# Minibinder design against an antitoxin Xre/MbcA/ParS-like toxin-binding domain-containing protein

Target sequence: MDILKLDTKTQSNLTLQLFKILENWHLEDIEQLKLLDLYGVIKPRHLCLYKNLYKLFDFDERLIKRTEIILGVSESLGTTFPINKEYGAIWLKRPVKKFKHKTPLELMLSGDTGMMRVWYFLDCTQGWKN

Starting binder sequence: MSAVEREEREVLRDARRMVFRSYGKPDPEGEEASELLLFFIMWEPGVISAERLEEVIRAYPSELARRLLRLARRLQQ

Predicted structure:
Amino acid sequence: MDILKLDTKTQSNLTLQLFKILENWHLEDIEQLKLLDLYGVIKPRHLCLYKNLYKLFDFDERLIKRTEIILGVSESLGTTFPINKEYGAIWLKRPVKKFKHKTPLELMLSGDTGMMRVWYFLDCTQGWKN
Amino acid sequence: MSAVEREEREVLRDARRMVFRSYGKPDPEGEEASELLLFFIMWEPGVISAERLEEVIRAYPSELARRLLRLARRLQQ
Repeated sequence: MDILKLDTKTQSNLTLQLFKILENWHLEDIEQLKLLDLYGVIKPRHLCLYKNLYKLFDFDERLIKRTEIILGVSESLGTTFPINKEYGAIWLKRPVKKFKHKTPLELMLSGDTGMMRVWYFLDCTQGWKN
Repeated sequence: MSAVEREEREVLRDARRMVFRSYGKPDPEGEEASELLLFFIMWEPGVISAERLEEVIRAYPSELARRLLRLARRLQQ
């Protein structure tokens, strides 16, 4: 994975993009940390220091994988809800029958497998909506 | 939807399907698709340069890589 060779400016731009997505989803800081797999590593009250680039993330393999999935879900939501991005944020918080009436966000907060299931679900439904 | 937009959706969907098929398995094609997709998604909003994206793509002699390279060049026109 070549992302570990990114310079500091590129990593900072990626960090800003990640938080733009997570903020657009209206997630609490604890939820953002759980999706990044940093809950228990970074205190919620310190997360703002990373959002403002006052502190920099260490993009290890685990954070890179979470980054890929978050960016992928965001891209797929934009395709699914192209006119009003708020529908993507709302959809993440509404129960889905295929998820045994759990919300997509609940699945994503459960870990990598749940995040991949949500991304896969969005991919499958894109073919039907055309 | 334009022809290039339709091609973009098709190529990215193919890349995602390779990622999904290989999830949880050691699969060189899936690992390639994952890296290519990540860099492409970073390139679109300007997180990385086109030069950096093409450098990553050229490391792979696959059909997916060739499709992504053509797509990236068309999107820059």

All structures and binding effects here are computed and would need testing by experiment.

1. The first step, Tyr23 to Phe with Glu35 to Arg, is predicted to destabilize the complex. The binder's loop residue Tyr23 hydrogen-bonds to target Thr113 and lies against Met116, while Glu35 in helix 2 meets target Met1 and the Asp2 backbone. Phe lacks the hydroxyl and Arg reverses the charge, but the variant cannot be reliably placed on the target. The starting design remains the current lead.

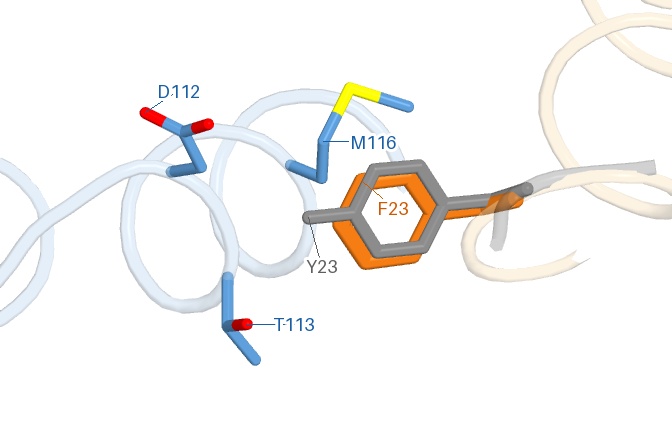
Tyr23 to Phe near target Asp112, Thr113 and Met116, with the old side chain gray, the new one orange and target residues blue. Dashes in these pictures mark polar contacts in a single prediction; the text goes by what most predictions agree on, which may be fewer bonds.

2. Glu35 to Arg with Leu37 to Val is also predicted to destabilize the complex. Binder Leu37, in helix 2, rests against target Trp119, and Val is shorter and less suited to a helix. With the binding mode uncertain, neither edit can be singled out, and both are dropped.

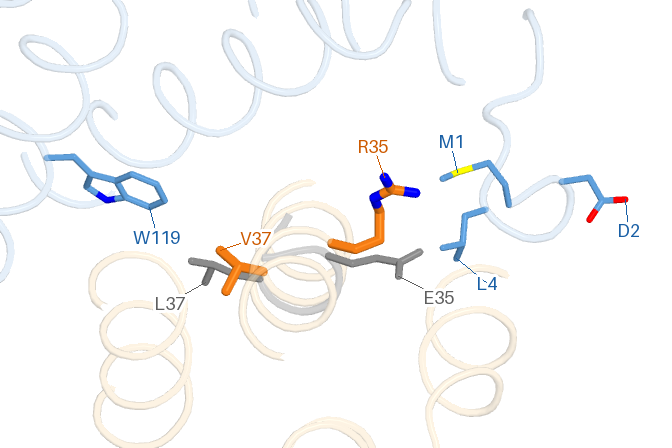
Glu35 to Arg and Leu37 to Val, with target Met1, Asp2, Leu4 and Trp119.

3. Pro45 to Ala and Ala72 to Lys are together predicted to stabilize the complex. In binder helix 2, Ala45 gains a contact with target Gln17 that Pro lacked, and it restores a backbone NH. Position 72, in helix 4, has no lasting target contact either way. The new contact may help, though the edits are not tested separately. Both enter the current lead.

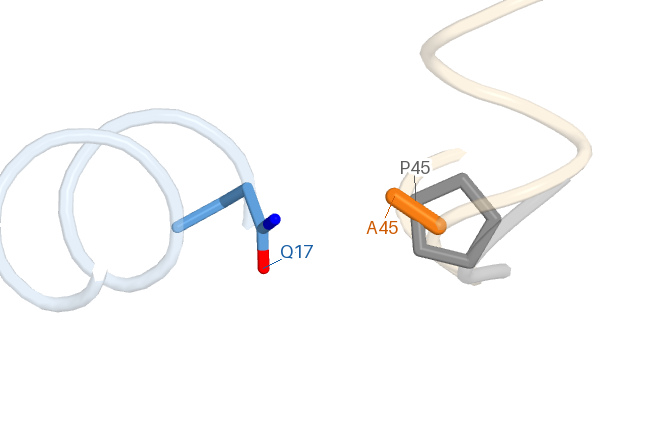
Pro45 to Ala beside target Gln17.

4. Predicted destabilization follows Val19 to Ile with Ser22 to Gly, both in helix 1. Binder position 19 only grazes target Glu68, Met116 and Trp119 before and after, and position 22 makes no steady contact. Binder Arg9 gains a hydrogen bond to the target's Gln126 backbone, but Tyr23 loses its bonds to Thr113. A flexible Gly next door may loosen Tyr23. The pair is not kept.

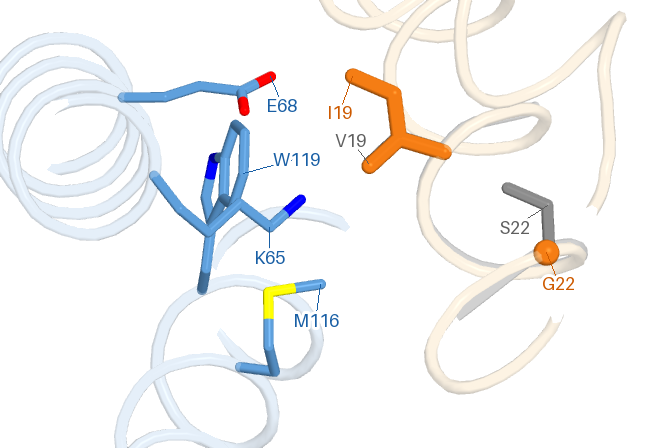
Val19 to Ile and Ser22 to Gly, with target Lys65, Glu68, Met116 and Trp119.

5. Phe20 to Lys with Ile41 to Met is predicted to destabilize the complex strongly. Binder Phe20, in helix 1, nestles among target Met116, Trp119, Tyr120 and Asp123, and Ile41, in helix 2, leans on target Leu71. A charged chain seems a poor substitute for a ring in that largely hydrophobic site, but no dependable pose emerges and Met41 may contribute. Neither edit is retained.

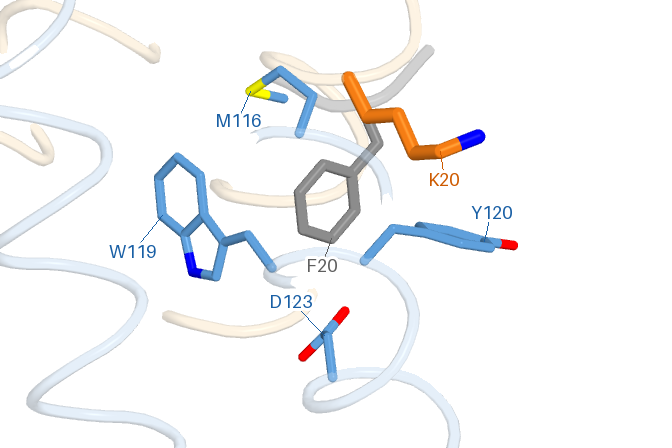
Phe20 to Lys among target Met116, Trp119, Tyr120 and Asp123.

6. Arg13 to Met alone brings a large predicted destabilization. Both side chains, on binder helix 1, only brush target Asp123 and Gly127, so the contacts do not explain the result. The positive charge may matter near acidic Asp123 even without a steady salt bridge. Arg13 stays.

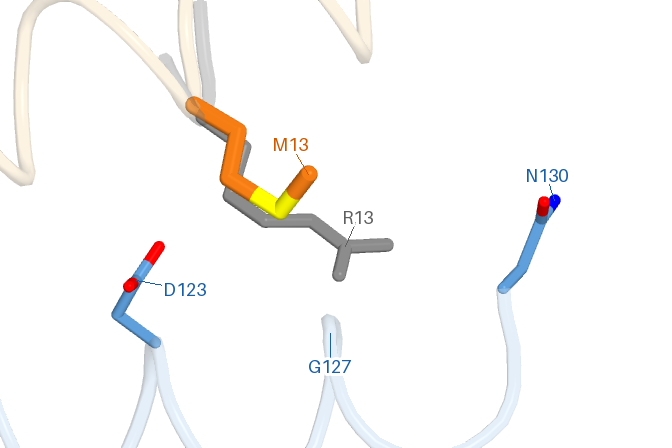
Arg13 to Met near target Asp123, Gly127 and Asn130.

7. With Tyr23 to Arg and Phe39 to Leu, the complex is predicted to be much less stable. The binder gives up the ring that sits against target Thr113 and Met116, and shrinks the helix 2 side chain that covers target Leu6. The pose is unreliable, so either edit could be responsible, and the current lead stands.

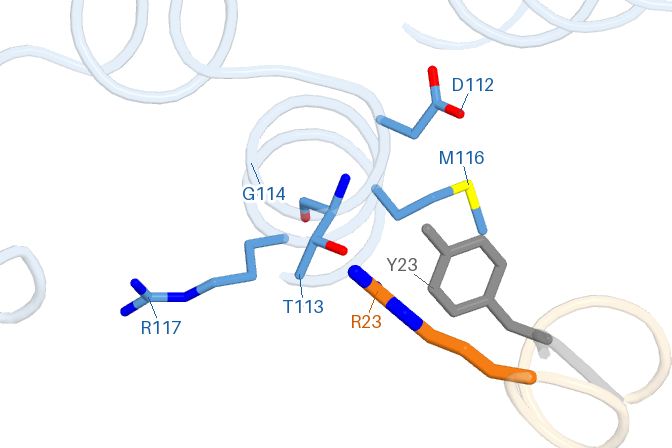
Tyr23 to Arg, laid onto the earlier design's pose, with target Asp112, Thr113, Gly114, Met116 and Arg117.

8. Arg13 to Phe with Met42 to Leu is predicted to destabilize the complex severely. Binder Met42, in helix 2, reaches target Ile3 and Leu14, and branched Leu might fit differently, but the variant has no trustworthy placement. Losing Arg13 was costly by itself in step 6, so this result says little about Leu42. Both edits are discarded.

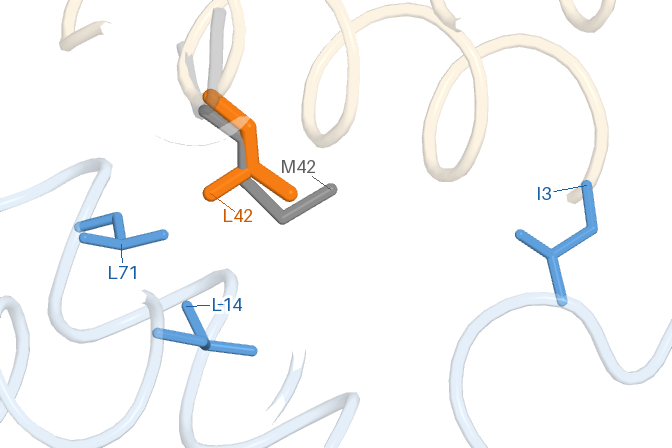
Met42 to Leu with target Ile3, Leu14 and Leu71.

9. A large destabilization is predicted for Phe20 to Met with Val47 to Ile. Met keeps binder position 20 hydrophobic but removes the flat ring beside target Trp119 and Tyr120. Ile enlarges a binder loop residue that lies against target Asn13, Leu14 and Gln17. The new contacts cannot be established, and the current lead is unchanged.

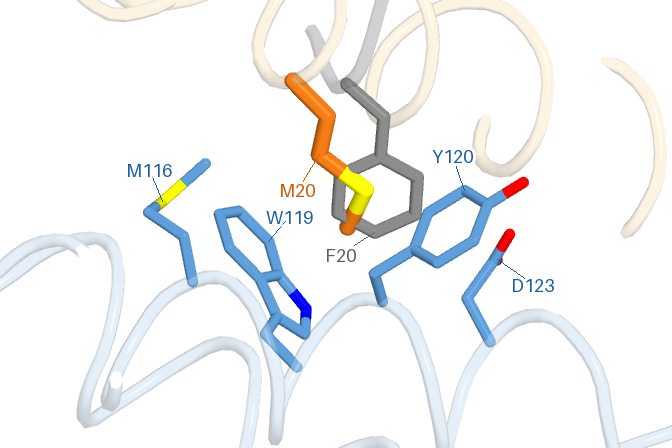
Phe20 to Met among target Met116, Trp119, Tyr120 and Asp123.

10. Leu12 to Val with Arg16 to Gln, both in helix 1, is predicted to destabilize the complex greatly. Binder Leu12 only skims target Glu75, whereas Arg16 forms salt bridges with Glu75 and Asp123 and lies along Trp119. Neutral Gln cannot form salt bridges, making it the likelier cause, though the edits are paired and the pose is in doubt. Neither is adopted.

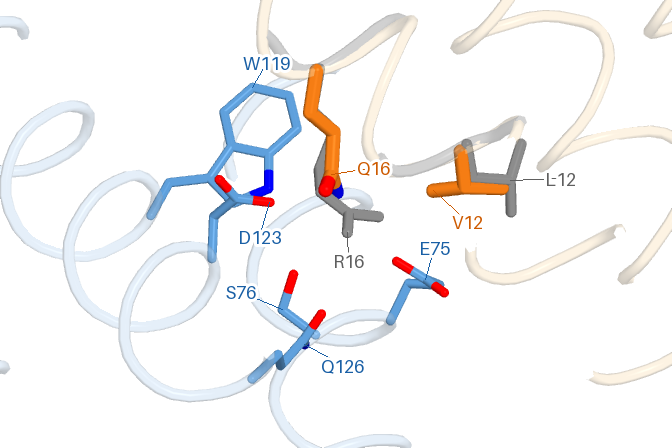
Arg16 to Gln and Leu12 to Val, laid onto the earlier design's pose, with target Glu75, Ser76, Trp119, Asp123 and Gln126.

11. Glu8 to Met with Val19 to Ile, both in helix 1, is predicted to stabilize the complex strongly. Binder Ile19 now sits firmly against target Trp119, which Val only grazed, while position 8 has no steady contact before or after. Binder Arg9 gains target Thr79 and Ile41 gains Glu75, but Leu38 loses Glu68. Ile19 made no such contact alongside Gly22 in step 4, so its effect appears to depend on context, and Met8 may share the credit. This becomes the current lead.

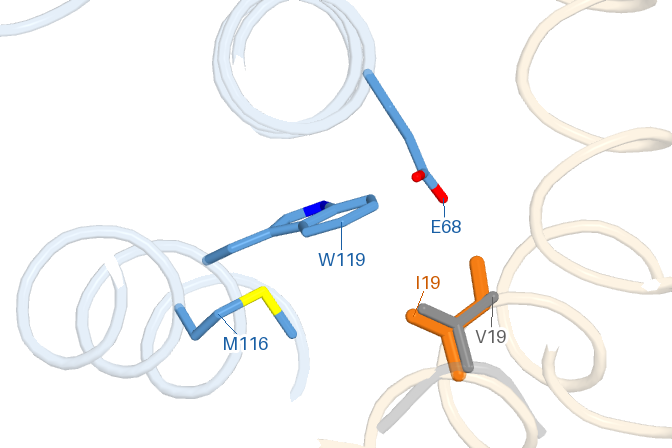
Val19 to Ile with target Glu68, Met116 and Trp119.

12. Phe20 to Tyr is predicted to destabilize the complex sharply. The edit adds only a hydroxyl to the binder ring, yet the variant no longer docks convincingly. The site formed by target Met116, Trp119, Tyr120 and Asp123 may lack room or a suitable hydrogen-bond partner for that group. Phe20 stays.

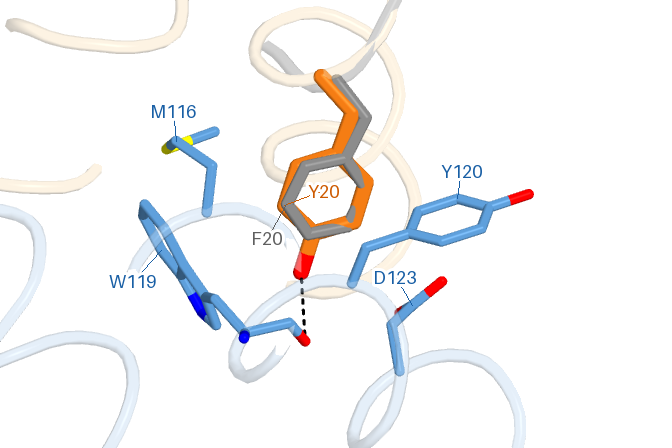
Phe20 to Tyr among target Met116, Trp119, Tyr120 and Asp123.

13. Ile41 to Leu is predicted to stabilize the complex. Binder Leu41 keeps the contacts with target Leu71 and Glu75, and nearby Leu38 regains target Glu68. Leu branches farther from the backbone and suits a helix better, which may help helix 2 settle against the target. The edit joins the current lead.

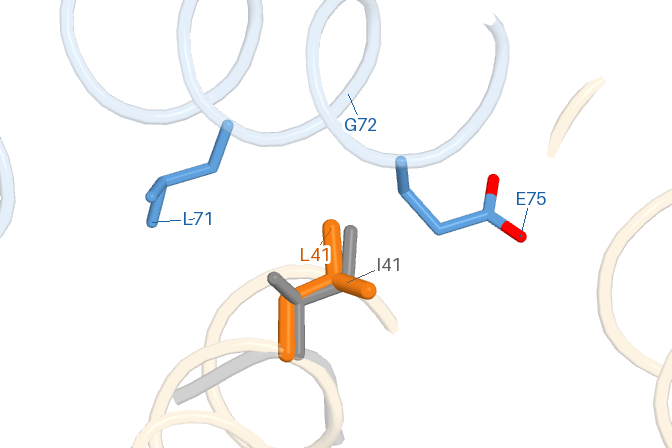
Ile41 to Leu with target Leu71, Gly72 and Glu75.

14. Glu35 to Lys with Ile48 to Val leaves predicted stability about the same. Binder Glu35 now lies against target Ile3, and Lys keeps that contact and adds Leu4. Loop position 48 only brushes target Thr10 either way, and binder Arg52 gains a hydrogen bond to the Ile3 backbone. Position 35 apparently need not be acidic here, but the edits are not carried forward.

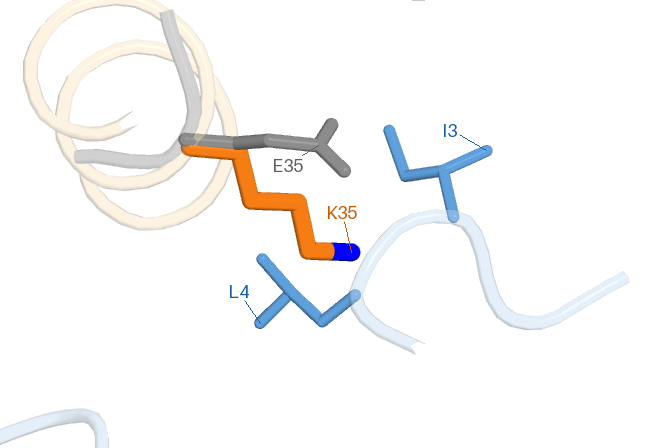
Glu35 to Lys beside target Ile3 and Leu4.

15. Val47 to Ile alone is predicted to be roughly neutral. Both binder side chains meet target Asn13, Leu14 and Gln17, while binder Met42 gains target Leu6 and Leu38 loses Glu68. This tolerance points to Met20 as the problem in step 9, although the surrounding design differs. The current lead keeps Val47.

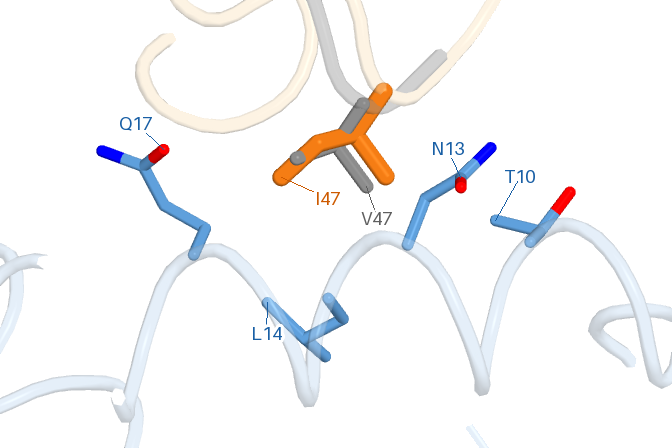
Val47 to Ile with target Thr10, Asn13, Leu14 and Gln17.

16. For Phe20 to Trp with Leu37 to Val, the prediction is a much less stable complex. Binder Trp20 keeps target Met116 and picks up Arg117 but loses Trp119, Tyr120 and Asp123, while Val37 still reaches Trp119. Binder Arg16, Arg17 and Ile19 gain contacts with target Asp123, Tyr120 and Met116 respectively, yet Arg16 loses its Glu75 salt bridge and Tyr23 a hydrogen bond to Thr113. The larger ring probably does not fit, though Val37 may contribute. Both edits are dropped.

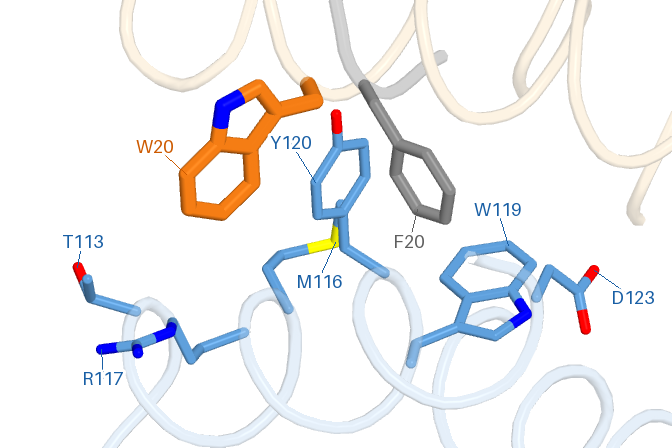
Phe20 to Trp with target Thr113, Met116, Arg117, Trp119, Tyr120 and Asp123.

The best design is the one from step 13, carrying Glu8 to Met, Val19 to Ile, Ile41 to Leu, Pro45 to Ala and Ala72 to Lys. Its interface is modelled with confidence, and its complex is predicted to be far more stable than the starting one.

Final binder sequence: MSAVEREMREVLRDARRMIFRSYGKPDPEGEEASELLLFFLMWEAGVISAERLEEVIRAYPSELARRLLRLKRRLQQ

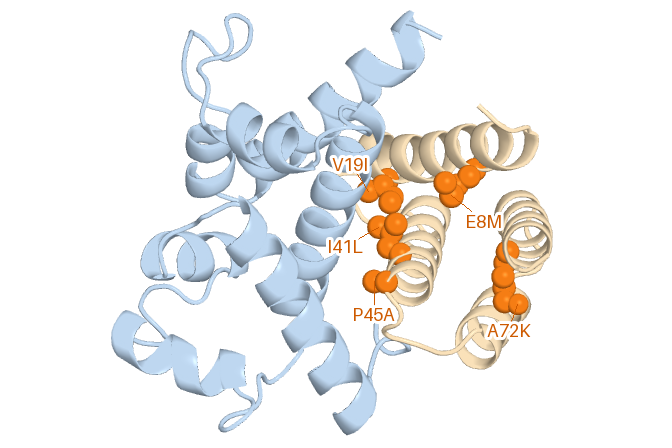
The whole final complex, with the target pale blue, the binder pale orange and side chains that differ from the start as orange spheres.

The predictions favor a binder that covers the target's Met116, Trp119 and Tyr120 patch with Phe20, supported by Ile19 and Leu37 against Trp119. Positive charge suits the adjoining acidic surface: binder Arg16 pairs with target Glu75 and Asp123, Arg17 pairs with Asp123, and Arg13 matters despite its slight contact. Binder Tyr23 offers both a ring and hydrogen bonding at target Thr113.

Along binder helix 2 and the following loop, the favored side chains are mostly hydrophobic: Leu38 at target Glu68, Phe39 at Leu6, Leu41 at Leu71, Met42 at Leu14, a small Ala45 at Gln17, and Val or Ile at position 47. Binder Ser34 adds a hydrogen bond to target Glu68.

The predictions argue most directly against Tyr at binder position 20 and Met at position 13. Paired edits also counsel against other replacements of Phe20, neutralizing Arg16, replacing Tyr23, shortening Leu37 or placing Gly at position 22.